# Editing a nanobody against ribosomal protein L22 like 1

The nanobody covered a surface of ribosomal protein L22 like 1 (Boreoeutheria) formed mainly by helices and loops, where acidic side chains lay beside exposed aliphatic and aromatic ones. All structures and outcomes described here came from prediction, not from measurement.

Target sequence: MAPQKDKKPKKSTWKFNLDFTHPIEDGIFDSGNFEQFLREKVKVNGKTGNLGNVVHIECFKNKITVVSEKQFSKRYLKYLTKKYLKKNNLRDWLRVVASDKETYELRYFQISQDEDGSESED

Starting nanobody: QVQLVESGGGSVQAGGSLRLSCAASGVTDNIKIMGWFRQAPGKQREFVAAIALLTGRTYYADSVKGRFTITRDNAKNTMYLQMDSLKPEDTAVYYCNALRKIRPYVFRKYWGQGTQVTVSS

The two are predicted to dock like this:
Amino acid sequence: MAPQKDKKPKKSTWKFNLDFTHPIEDGIFDSGNFEQFLREKVKVNGKTGNLGNVVHIECFKNKITVVSEKQFSKRYLKYLTKKYLKKNNLRDWLRVVASDKETYELRYFQISQDEDGSESED
Amino acid sequence: QVQLVESGGGSVQAGGSLRLSCAASGVTDNIKIMGWFRQAPGKQREFVAAIALLTGRTYYADSVKGRFTITRDNAKNTMYLQMDSLKPEDTAVYYCNALRKIRPYVFRKYWGQGTQVTVSS
């Protein structure tokens, strides 16, 4: 992963949302378990498991918001979400789809666009 | 502990119809979603349709929306895929899949053996 587009001046805060309304309602996604996964996997200064005051994760029943005081890419959040889906046997059913500049959604493949069709590994 | 048995595959001409069935047996409590995937020769397995058992909500791949209909008979633990207006590109082995919650936060997926669908032009 490379933060190719250097955007200056830098924001003091990066904020991204994940919405998983339908998977939660359908009983196949758990926001609390996903929140714990994020807290364990998000790296700050190259180290996992220590978010401190740098990364804040807010969990509501149908969505999670990640707020970071250090540079944090939307694509990094997508990567972690895909990893979670694979770990929990959900990757066959769900895709992580951008719904706007700051938000991803978990959608069943019915809405999938092959935005990651060339990404075949991992 | 869950066995899935597909049936209803076969050969038809383009424009025809087929109805696939998937019967689930064994330990079928806590199945949360059932669905269909397909794999054509030399291609990756792709999602076709799903039905969420808790809400009854259905989901379809764009390539089959409007032509395929997934339904479920709750009493029989059987899922159906009605395939209308079939095209040669629908030719594939169709697999039934089920996702079962076996413990809090733990899911197990189950696959059937597959049923061949062949659509000739």

Residues are numbered sequentially along each chain, not by an antibody scheme. At the outset, the binder's CDR2 loop faced target His22, Glu25 and Asp26, while CDR1 reached Ile28, Trp93 and Tyr108. Binder framework residues Phe37 and Phe47 also met target Trp93, and CDR3 extended from the target's Ile28–Asn33 stretch to its Asn89–Trp93 loop. Each design was compared with the parent sequence, meaning the best one found up to that point.

## 1. Phe107→Tyr

The CDR3 edit Phe107→Tyr ranked about level with the starting sequence and was not retained. Tyrosine preserved both the contact with target Ile28 and the backbone hydrogen bond to Asn89, and it also reached Leu90. Its added hydroxyl gained no hydrogen bond to the target, which may explain why the rings were interchangeable.

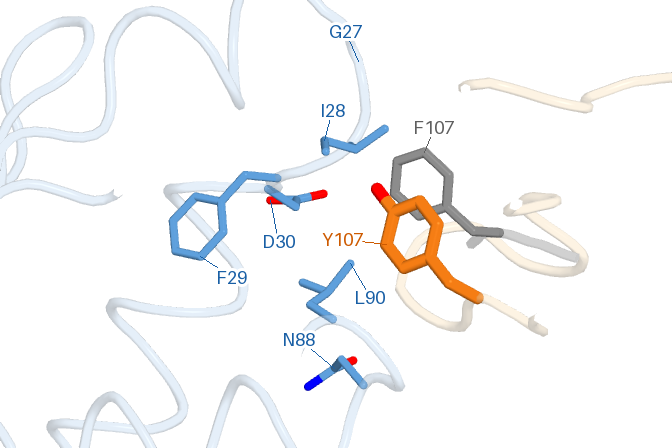
Phe107→Tyr, with the old side chain in gray, the new one in orange, and target residues including Ile28, Asn88 and Leu90 in blue. Throughout, dashed lines are the polar contacts of just the one model drawn; only those that persist from model to model count as bonds in the text.

## 2. Ile33→Leu

Ile33→Leu, in CDR1, was predicted to strengthen binding and entered the parent sequence. Isoleucine had rested against target Trp93 and Tyr108; leucine kept these partners and added Ile28. The isomers differ in where they branch, and moving the branch away from the backbone probably gave a closer fit to this hydrophobic patch.

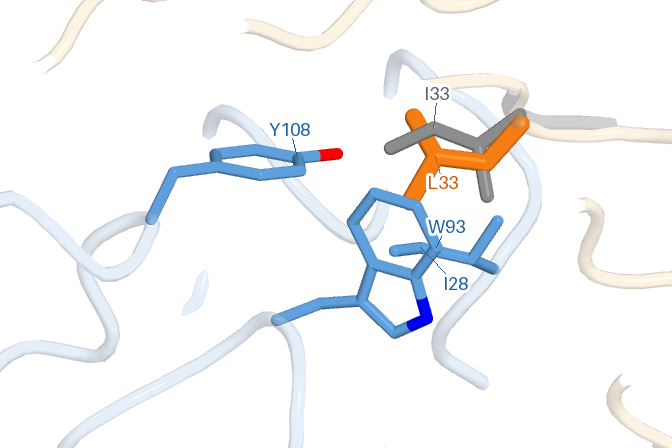
Ile33→Leu beside target Ile28, Trp93 and Tyr108.

## 3. Lys32→Arg + Tyr105→Gly + Val106→Asn

The design combining Lys32→Arg + Tyr105→Gly + Val106→Asn scored above the parent sequence, and all three edits were carried forward. In CDR1, arginine kept lysine's contact with target Ile28 and added a hydrogen bond to the Gly27 backbone. In CDR3, glycine gave up most of tyrosine's packing against target Asp30 and Asn33, while Asn106 made a backbone hydrogen bond to target Asn88 where valine had lacked a lasting partner.

Binder Leu99 also gained contact with target Leu90, and binder Phe107 with target Asn88. Glycine's flexibility may have let the loop settle differently, but the gain could not be assigned to any single edit.

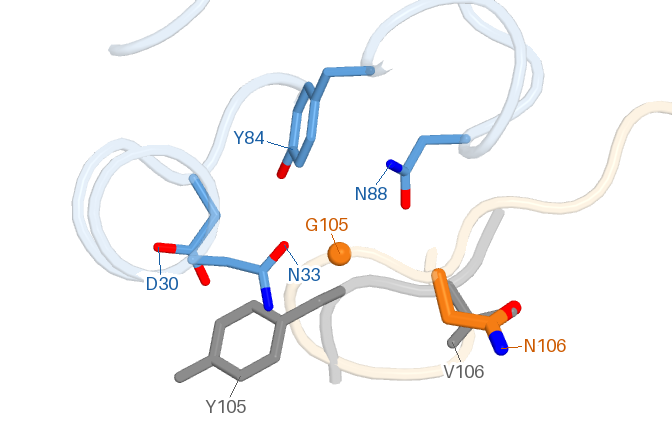
Tyr105→Gly + Val106→Asn with target Asp30, Asn33, Tyr84 and Asn88.

## 4. Leu54→Ile

Leu54→Ile left predicted binding essentially unchanged, so leucine stayed. Either side chain at this CDR2 position lay against target Asp26. Unlike the isomer exchange at binder position 33, this one reached no new partner, and a hydrocarbon beside an acidic residue presumably had little to gain from reshaping.

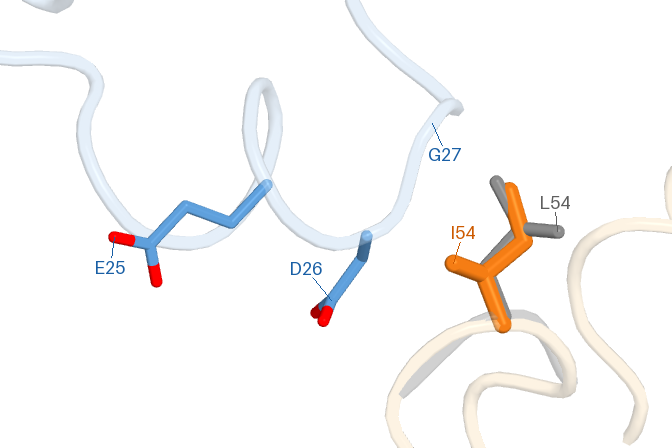
Leu54→Ile near target Glu25, Asp26 and Gly27.

## 5. Ala52→His

With Ala52→His in CDR2, the design ranked far worse and was discarded. Alanine had sat against target Asp26, and histidine extended to Ile28 as well. Around it, binder Leu54 lost its packing and Thr55 its hydrogen bond to target Asp26, while binder Arg32 lost its bond to the target's Gly27 backbone.

A new hydrogen bond from binder Asn97 to target Trp93 and contact between binder Pro104 and target Asp30 did not compensate. The imidazole ring was probably too bulky for a space suited to a methyl group, and so displaced its neighbours.

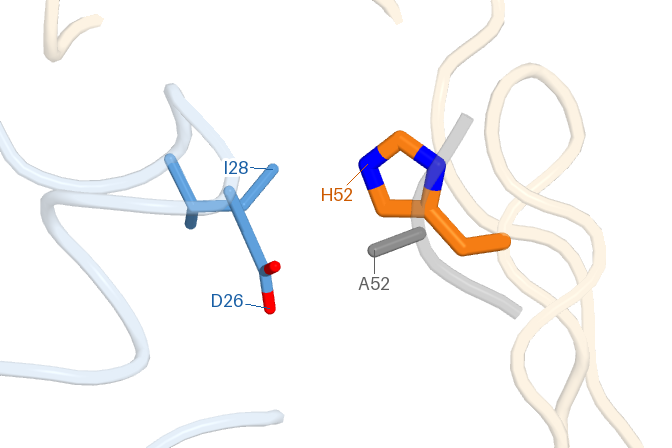
Ala52→His with target Asp26 and Ile28.

## 6. Leu99→Gly

Leu99→Gly scored on a par with the parent sequence and was not adopted. This CDR3 leucine had touched target Ile28, Asn89, Leu90 and Trp93, whereas glycine only grazed Trp93. The contacts did not explain why so much packing could be removed without evident cost.

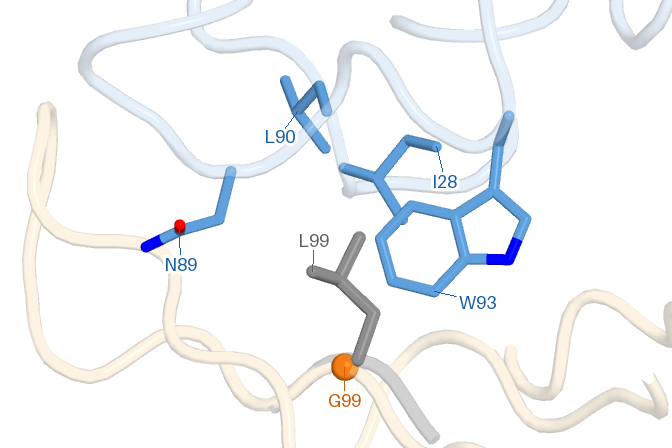
Leu99→Gly among target Ile28, Asn89, Leu90 and Trp93.

## 7. Lys101→Arg

No clear change in rank followed Lys101→Arg, and the parent sequence stood. Lysine, in CDR3, had scarcely reached target Gly27, whereas arginine formed a salt bridge with Asp30. At the same time, binder Asn106 and Phe107 lost their interactions with target Asn88. Gain and loss may have cancelled, or the ion pair may have been worth little in competition with water.

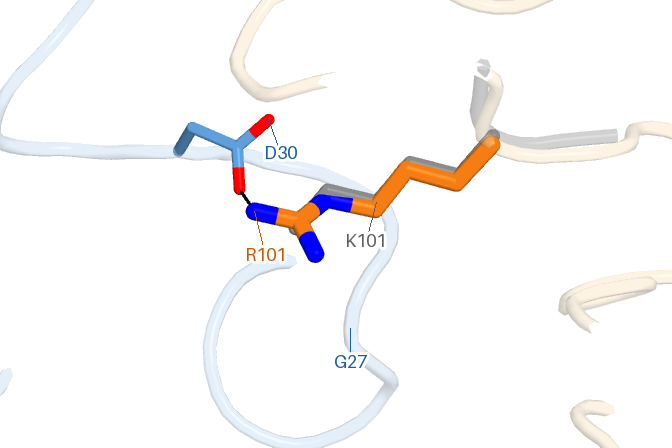
Lys101→Arg alongside target Gly27 and Asp30.

## 8. Asn97→Val

Asn97→Val was predicted neither to strengthen nor to weaken binding appreciably, and it was set aside. At this CDR3 position, valine lay against target Trp93 as asparagine had. A nonpolar group might suit the indole ring, but any benefit may have been offset, since binder Leu99 lost contact with target Asn89 and Leu90, and binder Phe107 with target Asn88.

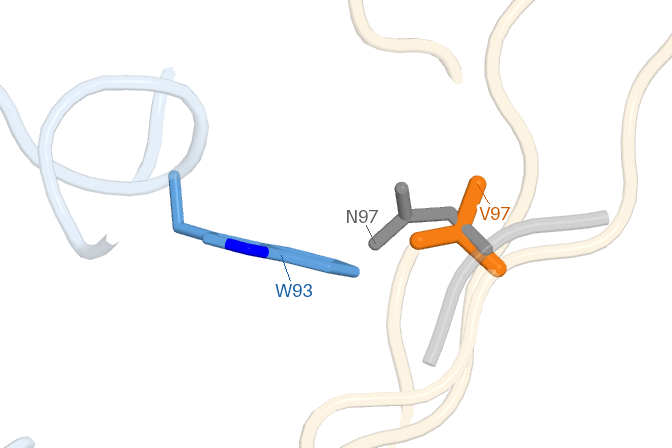
Asn97→Val next to target Trp93.

## 9. Phe107→Thr

The Phe107→Thr design ranked alongside the parent sequence without replacing it. Threonine gave up the ring's packing against target Ile28 and Asn88, hydrogen-bonded to the Asn88 backbone, and kept the backbone bond to Asn89. Binder Pro104 gained contact with target Asp30, while binder Asn106 lost its bond to target Asn88. Phenylalanine, tyrosine and threonine all supported the Asn89 bond, suggesting that main-chain placement mattered more here than an aromatic ring.

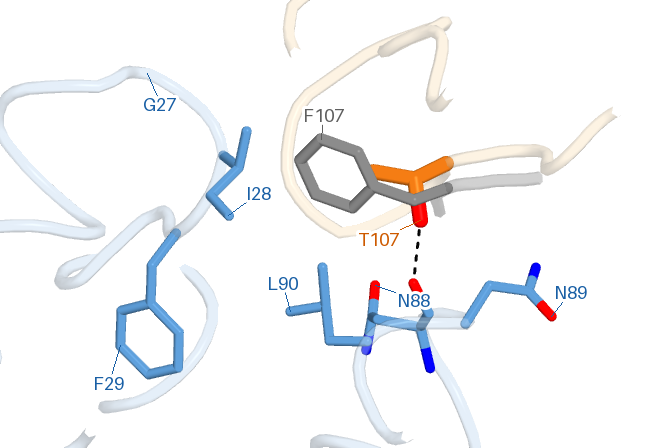
Phe107→Thr with target residues including Ile28, Asn88, Asn89 and Leu90.

## 10. Asn97→Phe

Asn97→Phe scored about the same as the parent sequence, which kept its asparagine. Phenylalanine also leaned on target Trp93, now joined by binder Trp111, and binder Phe107 formed a main-chain hydrogen bond with target Asn88. In exchange, binder Arg32 lost its bond to target Gly27, and binder Phe37 and Leu99 parted from target Asp92 and Ile28, respectively. The larger residue seemed to redistribute contacts without improving the whole.

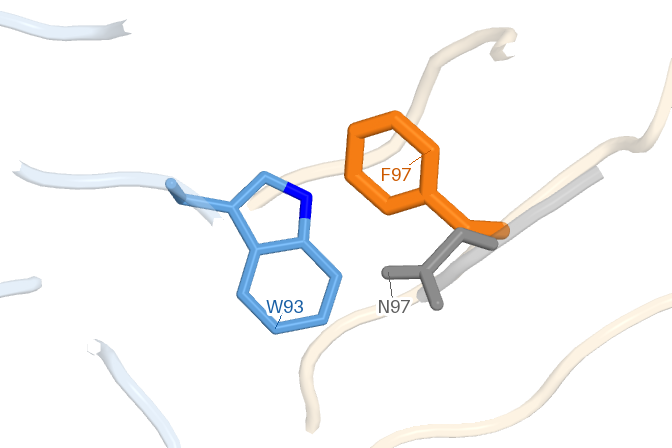
Asn97→Phe beside target Trp93.

## 11. Arg57→Leu + Tyr59→Ala + Asn97→Ile

Together, Arg57→Leu + Tyr59→Ala + Asn97→Ile were predicted to weaken binding, and none was kept. In CDR2, Arg57 had touched target His22 and formed salt bridges with Glu25 and Asp26, while binder Tyr59 had hydrogen-bonded to Asp26 and touched target Tyr108. Their replacements met only Tyr108. Binder Ile97 maintained the contact with target Trp93.

Depriving the target's carboxylates of their polar partners was the likeliest cause, especially as position 97 had tolerated other hydrophobic residues. None of these edits was tested alone, however.

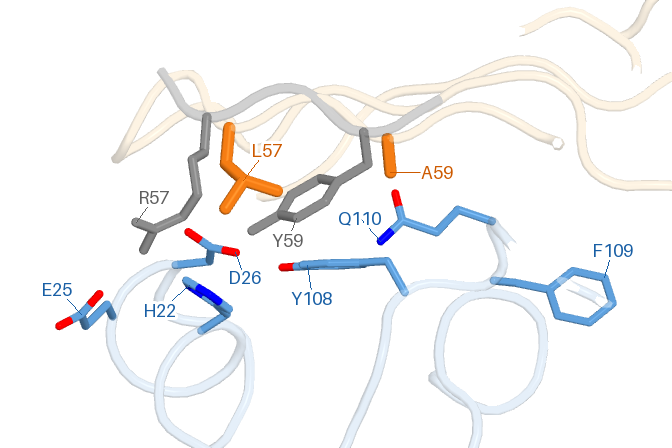
Arg57→Leu + Tyr59→Ala with target residues including His22, Glu25, Asp26 and Tyr108.

## 12. Leu33→Phe

Leu33→Phe scored below the parent sequence and was dropped. The ring retained leucine's contacts with target Ile28, Trp93 and Tyr108 and added Phe109, so lost contacts could not account for the result. Because leucine outranked both isoleucine and phenylalanine, the site appeared to select for shape, with the rigid ring perhaps crowding it.

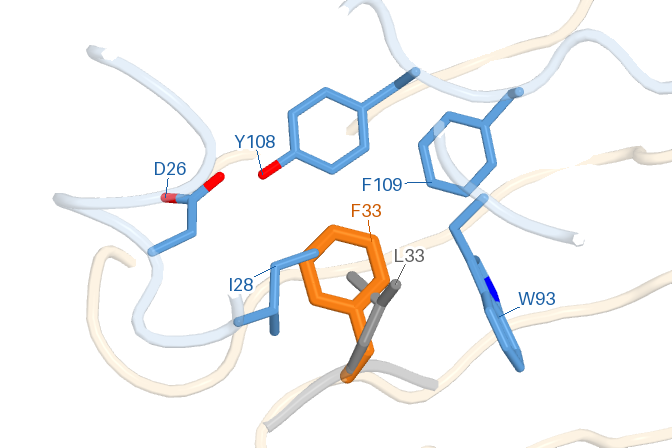
Leu33→Phe among target Asp26, Ile28, Trp93, Tyr108 and Phe109.

## 13. Arg32→Ala

Predicted binding held roughly steady after Arg32→Ala, and arginine remained in the parent sequence. Alanine lost the hydrogen bond to the target's Gly27 backbone and only brushed Ile28. CDR3 contacts with target Asn88 and Leu90 also lapsed. This tolerance suggested that arginine's hydrogen bond was not, by itself, the source of the gain in design 3.

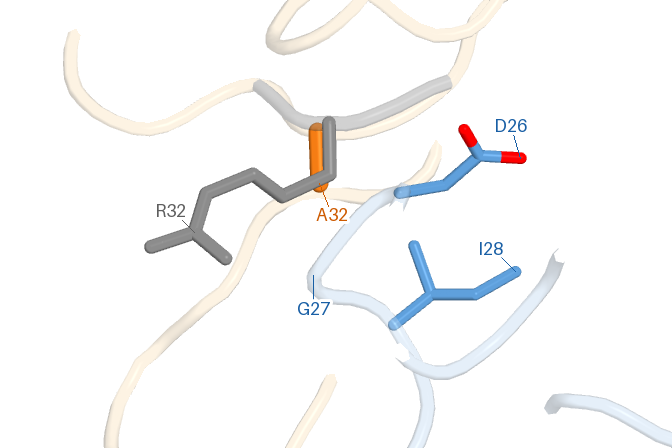
Arg32→Ala near target Asp26, Gly27 and Ile28.

## 14. Arg57→Lys

Arg57→Lys made little difference to the ranking and was not carried forward. Lysine kept the salt bridge with target Glu25, but not the bridge with Asp26 or the contact with His22, and binder Phe107 parted from target Asn88. Read alongside design 11, this suggested that either cation could serve the acidic patch, at least with binder Tyr59 present.

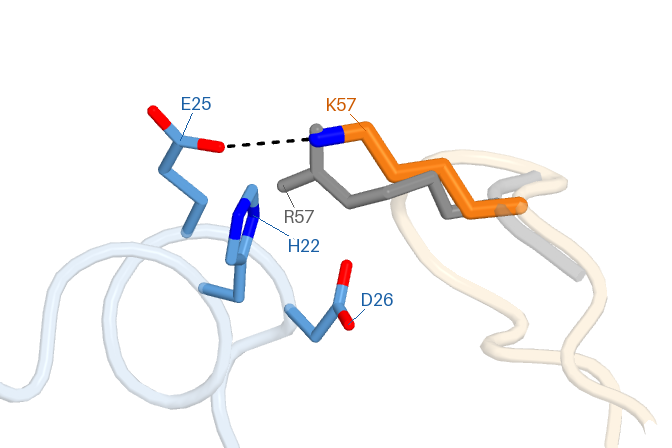
Arg57→Lys with target His22, Glu25 and Asp26.

## 15. Lys109→Asn

The CDR3 edit Lys109→Asn ranked better than the parent sequence and was retained. Lysine had lain against target Asn89 and formed a salt bridge with Asp92. Asparagine instead hydrogen-bonded to the Asn89 backbone and to Trp93. Its short amide, able both to donate and to accept hydrogen bonds, may have matched this loop better than a long, flexible cation.

More distant changes could also have contributed. Binder Tyr59 gained packing against target Asp26, and binder framework residue Asp62 formed a main-chain hydrogen bond with target Gln110, although binder Leu99 and Phe107 lost contact with target Asn89 and Asn88, respectively.

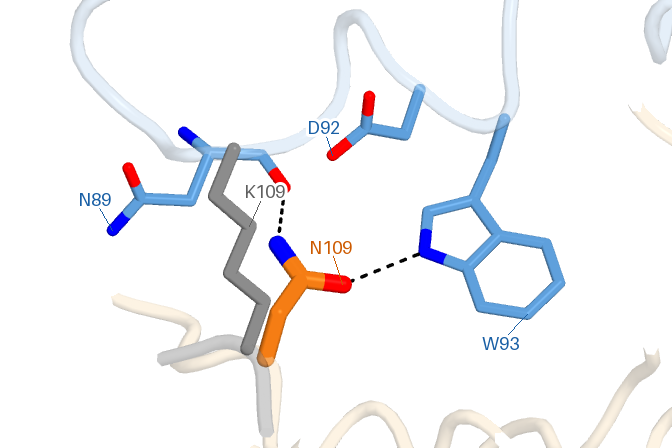
Lys109→Asn beside target Asn89, Asp92 and Trp93.

## The resulting sequence and the target's preferences

The best design overall carried Lys32→Arg + Ile33→Leu + Tyr105→Gly + Val106→Asn + Lys109→Asn. It ranked far better than the starting nanobody, and its interface was predicted with moderate confidence.

Final nanobody: QVQLVESGGGSVQAGGSLRLSCAASGVTDNIRLMGWFRQAPGKQREFVAAIALLTGRTYYADSVKGRFTITRDNAKNTMYLQMDSLKPEDTAVYYCNALRKIRPGNFRNYWGQGTQVTVSS

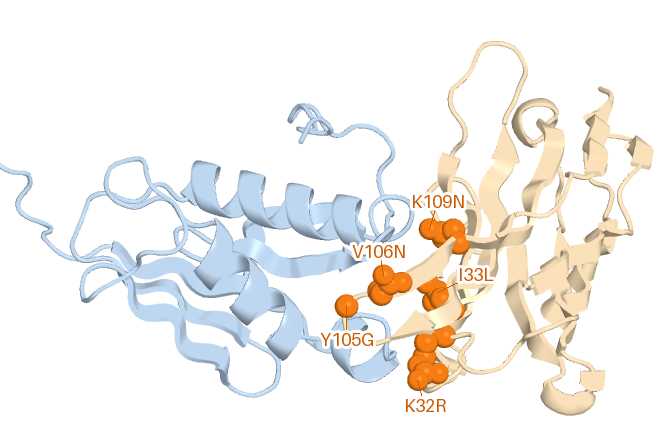
The final complex, with the target in pale blue, the binder in pale orange, and side chains that differ from the start as orange spheres.

The predictions favored a binder that covered the target's hydrophobic patch of Ile28, Trp93 and Tyr108 while supplying polar partners on either side. Leucine suited that patch best among the residues tried at binder position 33. Binder Phe37, Phe47 and Ala50 also lay against target Trp93, but were never varied.

Facing target Glu25 and Asp26, the favored arrangement was a small residue at binder position 52, a cation at 57, and the hydrogen-bonding Thr55 and Tyr59. Along the target's Asn88–Trp93 stretch, the predictions preferred a neutral amide to lysine at binder position 109, while Gly105 and Asn106 were supported only as part of a combined change.

Binder positions 32, 54, 97, 99, 101 and 107 accepted the single edits tried with little effect, even when contacts appeared or vanished. The changes to avoid, according to the predictions, were a bulky residue such as histidine at 52, phenylalanine at 33, and probably the joint replacement of Arg57 and Tyr59 with nonpolar side chains.